# Side-chain swaps in a minibinder for a phage protein

The target is a phage protein from Hyphomicrobiales, possibly just one domain of it. The binding site combines helical surfaces with neighboring strands and loops, and the binder is a 71-residue miniprotein with three helices.

Target sequence: MSAFNYARSQATALRLLTKFGRSVTLKRSVPGNGPPHNPGEPTWISYSATAAVLPASKGTIEAFDNRLEGGSLIEERLRYVLMAPQMARSSGVGPDTIEPRSGDVLEFDGVAWTVLGCTSLNPAGTPVLYPMGVRRA

Starting binder: DDEAEDVVNLLEFLLEQLKKSKEKSKLMKMALKALISMAMRYIKSEDSSSGSAASEKIAKLDELMRQVKSL

All structures and outcomes here come from computational prediction, not from measurement. Each mutant is compared with the parent sequence, the best design up to that point. Swaps are always in the binder, and the residues they touch are the target's.

## Around target Tyr80

What follows from changing phenylalanine 13 to tyrosine, leucine 27 to alanine, methionine 30 to leucine and alanine 31 to isoleucine? Phe13 touches target Pro123, while the other three gather around Tyr80.

Result: The mutant scores below the parent and has no reliable modelled placement, so contacts cannot explain the drop.

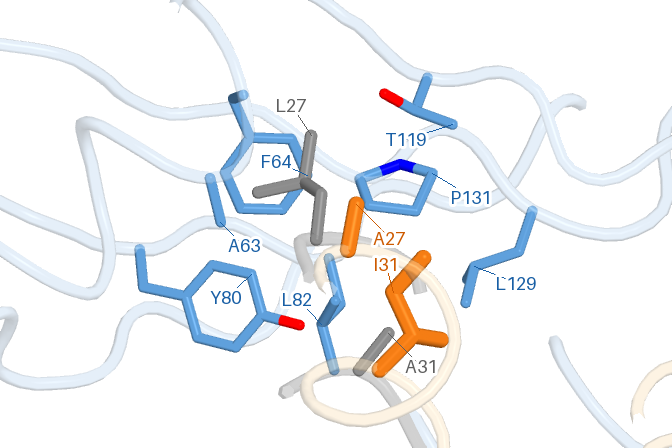
Leucine 27 to alanine and alanine 31 to isoleucine near target Tyr80 and Pro131, with old side chains gray, new ones orange and target residues blue. These views use one predicted model apiece and draw its polar contacts as dashes; a bond that most other predictions lack is treated as absent in the text.

What about leucine 27 to methionine alone? Leu27 rests against target Phe64, Tyr80 and Pro131, and its backbone hydrogen-bonds to Tyr80.

Result: Predicted binding is essentially unchanged, and the parent stays. Methionine keeps these contacts and adds Thr119 and Met132, suggesting that either hydrophobic side chain fits.

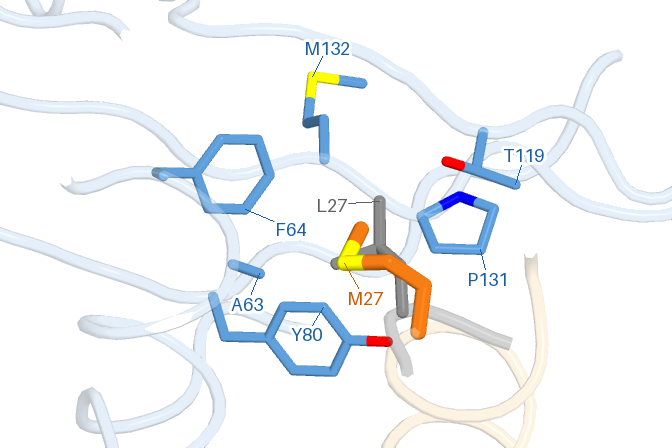
Leucine 27 to methionine among target Phe64, Tyr80 and Met132.

How do leucine 14 to glutamine, leucine 27 to alanine, methionine 28 to glutamate and methionine 30 to phenylalanine fare? Leu14 grazes target Leu121, Leu27 meets Phe64, Met28 lies against Thr119 and Leu121, and Met30 covers Gly59, Thr60 and Tyr80.

Result: The mutant is predicted to bind more weakly. Ala27 keeps the backbone hydrogen bond but loses Phe64 and Pro131, and Phe30 retains only Tyr80. Reduced hydrophobic burial is a plausible cause.

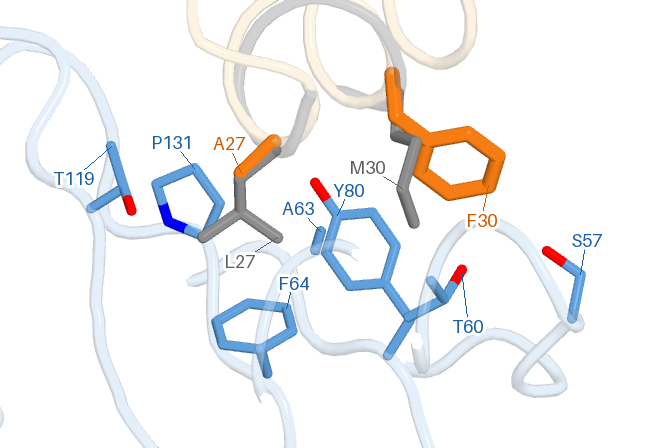
Leucine 27 to alanine and methionine 30 to phenylalanine near target Thr60, Phe64 and Tyr80.

## The Pro123 loop and binder helix 3

What does glutamine 17 to histidine do? Gln17, in helix 1, touches target Pro123.

Result: Tighter binding is predicted, and this mutant becomes the parent. His17 has the same partner. Its flat ring may sit better against proline, though the contacts do not establish this.

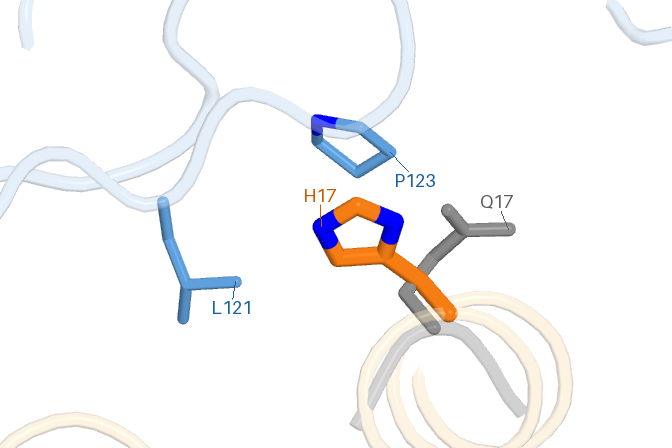
Glutamine 17 to histidine beside target Leu121 and Pro123.

Does serine 70 to alanine matter? Ser70, in helix 3, has no lasting contact with the target.

Result: The two designs score about level, and the swap is dropped. Alanine likewise stays clear of the target.

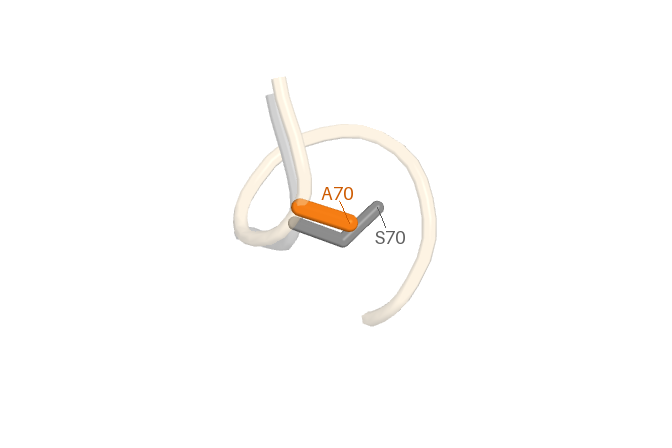
Serine 70 to alanine, with no target residue close enough to draw.

## Along binder helix 2

What happens with leucine 14 to isoleucine, leucine 27 to aspartate and arginine 41 to histidine? The old residues touch, in turn, target Leu121, the Phe64 patch and Phe20.

Result: Predicted binding is much weaker. Ile14 and His41 keep their partners. Asp27 gains a salt bridge to Arg67 and a hydrogen bond to Thr119 but leaves Ala63 and Phe64. The polar bonds probably fail to repay the lost hydrophobic contact.

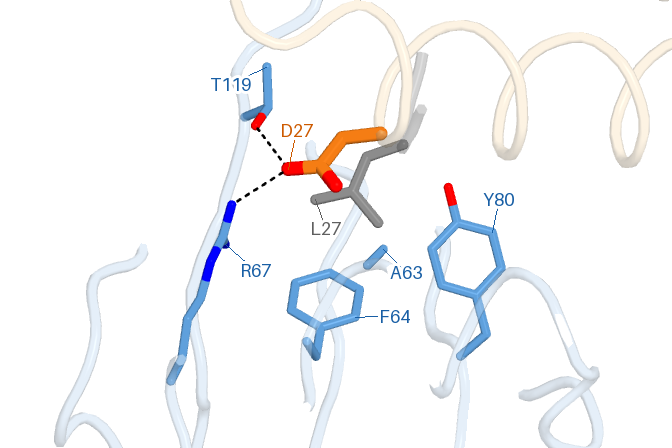
Leucine 27 to aspartate near target Phe64, Arg67 and Thr119.

How about leucine 35 to isoleucine with arginine 41 to glutamate? Leu35 meets target Leu129, and Arg41 lies against Phe20.

Result: This pair scores below the parent. Both contacts survive and Ile35 adds Leu16, but binder Ser45 loses its hydrogen bond to target Lys19. Neither swap is clearly responsible.

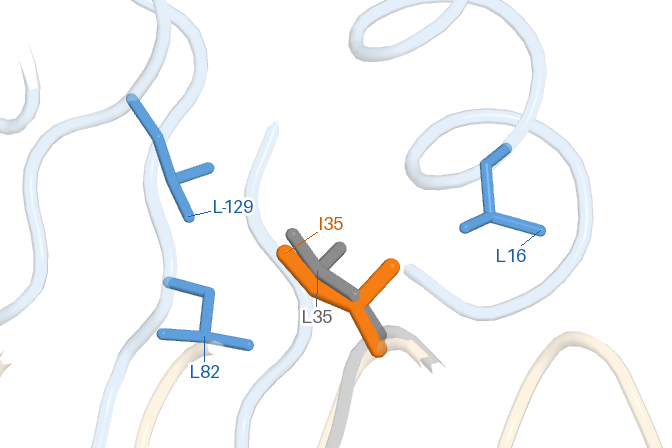
Leucine 35 to isoleucine near target Leu16, Leu82 and Leu129.

What comes of tyrosine 42 to aspartate and serine 45 to glutamate? Tyr42 touches target Leu16, Lys19 and Phe20, and Ser45 hydrogen-bonds to Lys19.

Result: The mutant is predicted to bind more tightly, and both swaps carry forward. Asp42 forms salt bridges with Arg15 and Lys19, and Glu45 with Lys19. Acidic side chains appear to suit this positively charged stretch. Binder Glu3 also replaces Asp6 as a partner of Arg15.

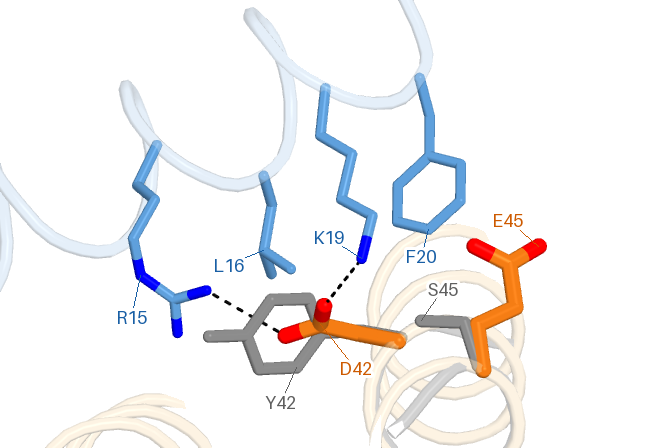
Tyrosine 42 to aspartate and serine 45 to glutamate facing target Arg15 and Lys19.

## Across binder helices 1 and 2

What is the effect of aspartate 6 to asparagine, leucine 27 to methionine and alanine 34 to lysine? Asp6 pairs with target Arg8, Leu27 sits by Phe64 and Tyr80, and Ala34 only brushes Leu54 and Leu82.

Result: The mutant scores above the parent and replaces it. Asn6 still touches Arg8 without the salt bridge, Met27 reaches Pro131 and Met132, and Lys34 lies against Leu54. Added nonpolar contact may help, although Met27 alone made no difference earlier.

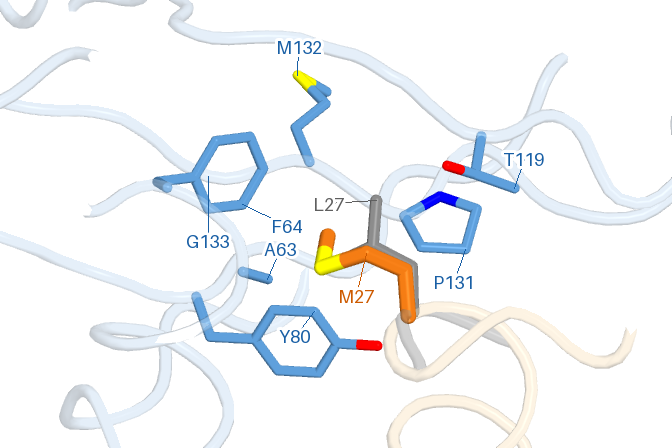
Leucine 27 to methionine near target Tyr80, Pro131 and Met132.

What if glutamate 3 to arginine joins lysine 26 to alanine and glutamate 45 to asparagine? The old residues form salt bridges with target Arg15, Glu62 and Lys19, respectively.

Result: Weaker binding is predicted. All these bridges vanish, and Arg3 puts a positive charge beside Arg15, so poorer charge matching is the likely cause.

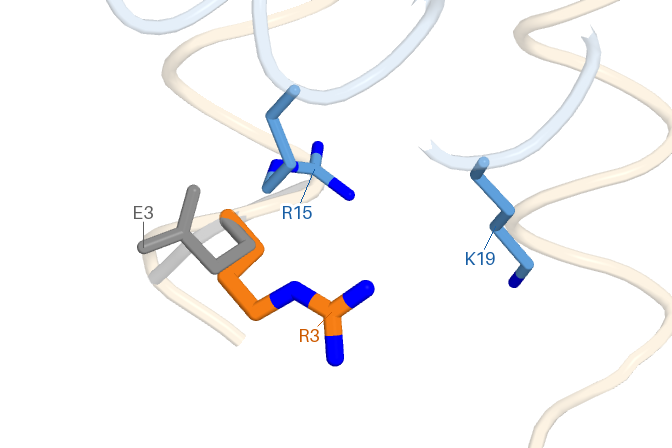
Glutamate 3 to arginine near target Arg15 and Lys19.

How does the binder take leucine 10 to alanine, methionine 30 to lysine, alanine 31 to valine and leucine 35 to isoleucine? Leu10 touches target Ser9, Thr12 and Ala13, Met30 and Ala31 adjoin Tyr80, and Leu35 meets Leu129.

Result: It scores far below the parent, and no dependable binding arrangement emerges. Crowding at position 31 is conceivable, but there are no contacts to support that guess.

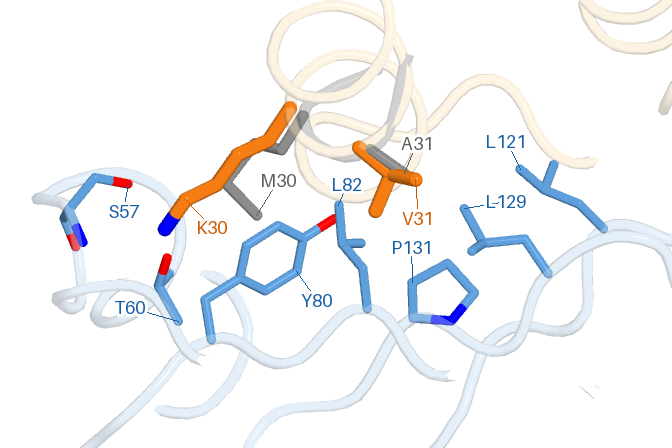
Alanine 31 to valine and methionine 30 to lysine near target Tyr80 and Pro131, with the mutant laid onto the earlier design's pose.

What does asparagine 6 to tyrosine do alone? Asn6 rests against target Arg8.

Result: Predicted binding weakens sharply. The tyrosine adds Thr12 and a hydrogen bond to the backbone of Asn5, but binder Val7 loses target Leu16 and binder Leu10 loses target Ala13. The bulky ring may push helix 1 out of position.

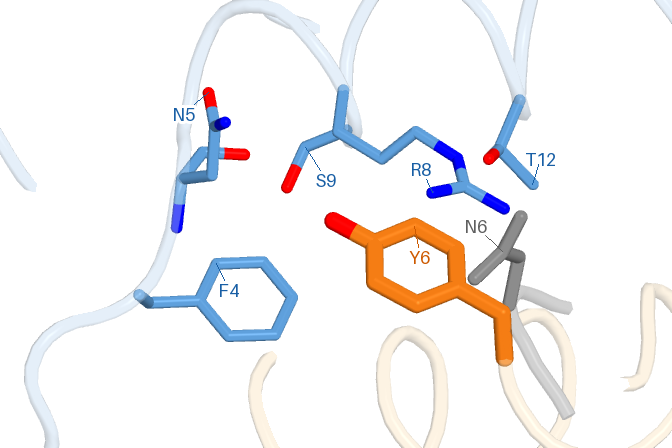
Asparagine 6 to tyrosine near target Asn5, Arg8 and Thr12.

## Near target Arg15 and Phe20

What follows from asparagine 6 to aspartate, methionine 28 to alanine and methionine 38 to leucine? Asn6 touches target Arg8, Met28 touches Thr119 and Leu121, and Met38 touches Leu17 and Phe20.

Result: The mutant is predicted to bind much more weakly, even though Asp6 restores the Arg8 salt bridge. Ala28 only skims Leu121, Leu38 trades Leu17 for Leu16, and binder Glu45 loses its bridge to Lys19. These changes do not single out a cause.

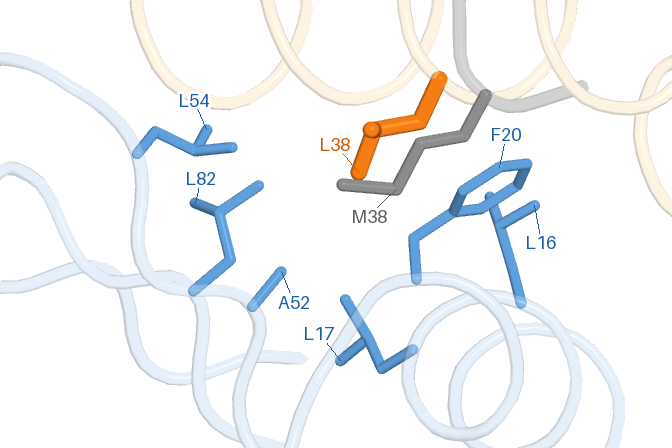
Methionine 38 to leucine near target Leu16, Leu17 and Phe20.

What about glutamate 3 to aspartate, lysine 26 to glutamate, arginine 41 to tryptophan and glutamate 45 to aspartate? The old residues meet target Arg15, Glu62, Phe20 and Lys19, in that order.

Result: The combination scores below the parent. Trp41 and Asp45 keep their partners, but the shorter Asp3 no longer bridges to Arg15, and Glu26 loses Glu62. The missing charge pairs probably contribute.

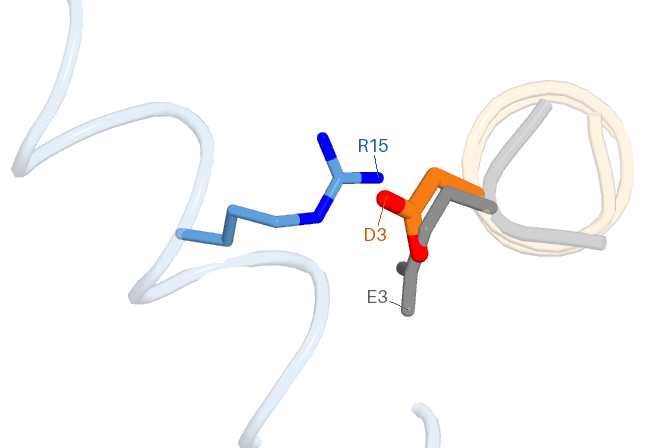
Glutamate 3 to aspartate beside target Arg15.

How do methionine 28 to alanine, methionine 30 to glutamate, methionine 38 to phenylalanine and leucine 64 to valine fare together? Met28 touches target Thr119 and Leu121, Met30 touches Thr60 and Tyr80, and Met38 touches Leu17 and Phe20. Leu64 lies outside the interface.

Result: Predicted binding tightens, and all four swaps enter the parent. Phe38 spans Phe20, Ala52 and Leu54, plausibly filling this hydrophobic patch better, though it is not tested alone. Glu30 keeps methionine's partners, while Ala28 makes only glancing contact.

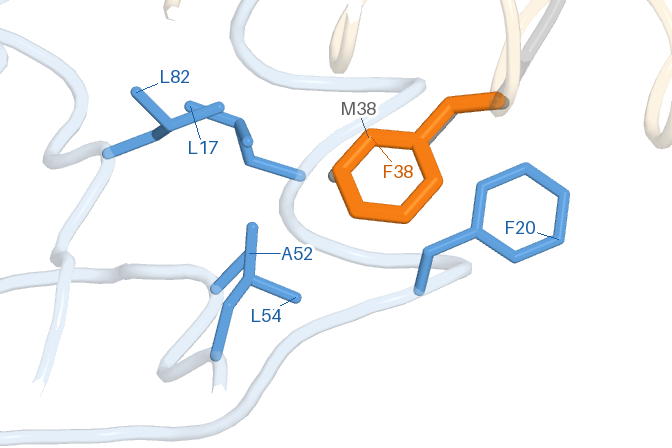
Methionine 38 to phenylalanine among target Phe20, Ala52 and Leu54.

What comes of glutamate 3 to proline, leucine 18 to phenylalanine and methionine 27 to leucine? Glu3 pairs with target Arg15, Leu18 has no regular partner, and Met27 reaches from Phe64 to Met132.

Result: The mutant scores far below the parent. Pro3 leaves Arg15, and Leu27 loses packing against Tyr80, Pro131 and Met132. Since leucine matched methionine earlier, the lost salt bridge may matter more.

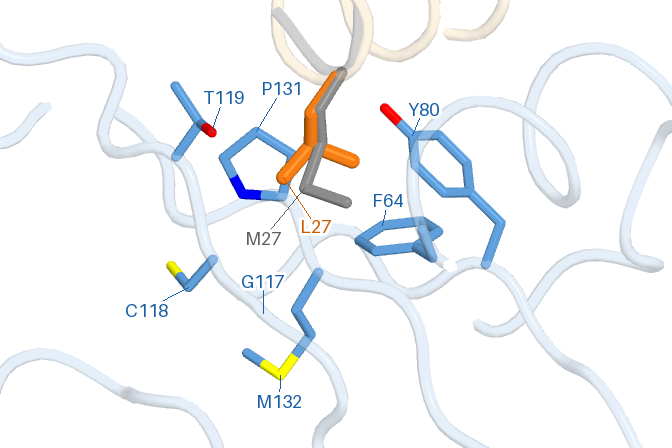
Methionine 27 to leucine near target Phe64, Tyr80 and Met132.

What happens with glutamate 3 to leucine and glutamate 5 to aspartate? Glu3 pairs with target Arg15, while Glu5 has no consistent contact.

Result: Much weaker binding is predicted. Leu3 touches Arg15 but cannot form a salt bridge, the likeliest explanation. Asp5 remains off the interface, though aspartate could also destabilize the helix.

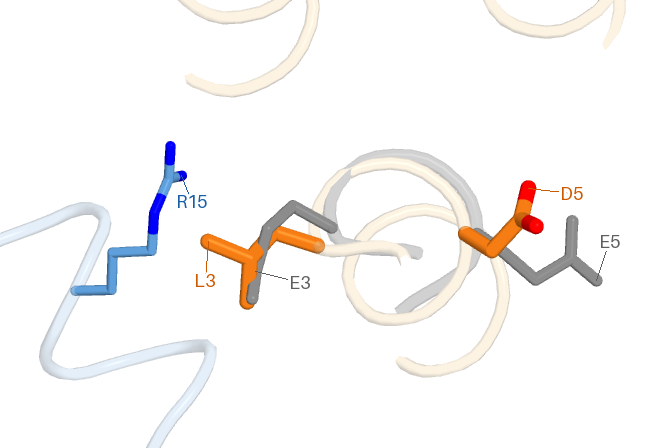
Glutamate 3 to leucine and glutamate 5 to aspartate, with target Arg15.

## What this target wants from a binder

The best design is the mutant that introduces Phe38. It scores far above the start, with a confidently predicted interface.

Final binder: DDEAENVVNLLEFLLEHLKKSKEKSKMAKEALKKLISFAMRDIKEEDSSSGSAASEKIAKLDEVMRQVKSL

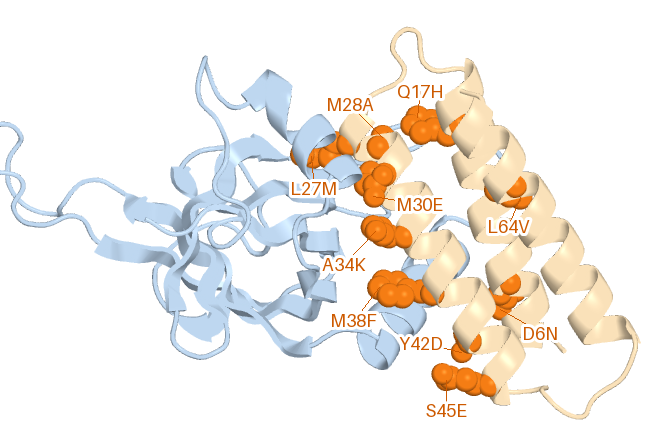
The whole final complex, with the target pale blue, the binder pale orange and side chains that differ from the start as orange spheres.

The predictions favor acidic binder residues facing target Arg15 and Lys19: Glu3, Asp42 and Glu45. Every mutant that replaces Glu3 scores lower, though each carries other swaps.

They also favor hydrophobic coverage, with methionine or leucine at binder position 27 against target Phe64 and Tyr80, and phenylalanine at 38 against target Phe20, Ala52 and Leu54. In the best design, Ala31 lies close to target Tyr80 and Pro131, Val7 and Leu10 line the target helix around Thr12, and Lys34 meets target Leu54. Histidine at 17, beside target Pro123, is the only swap that improves predicted binding when tested alone.

The predictions argue against tyrosine at binder position 6. With less certainty, because these swaps come in groups, they also disfavor alanine or aspartate at 27, branched side chains at 31, and losing the salt bridge at position 3.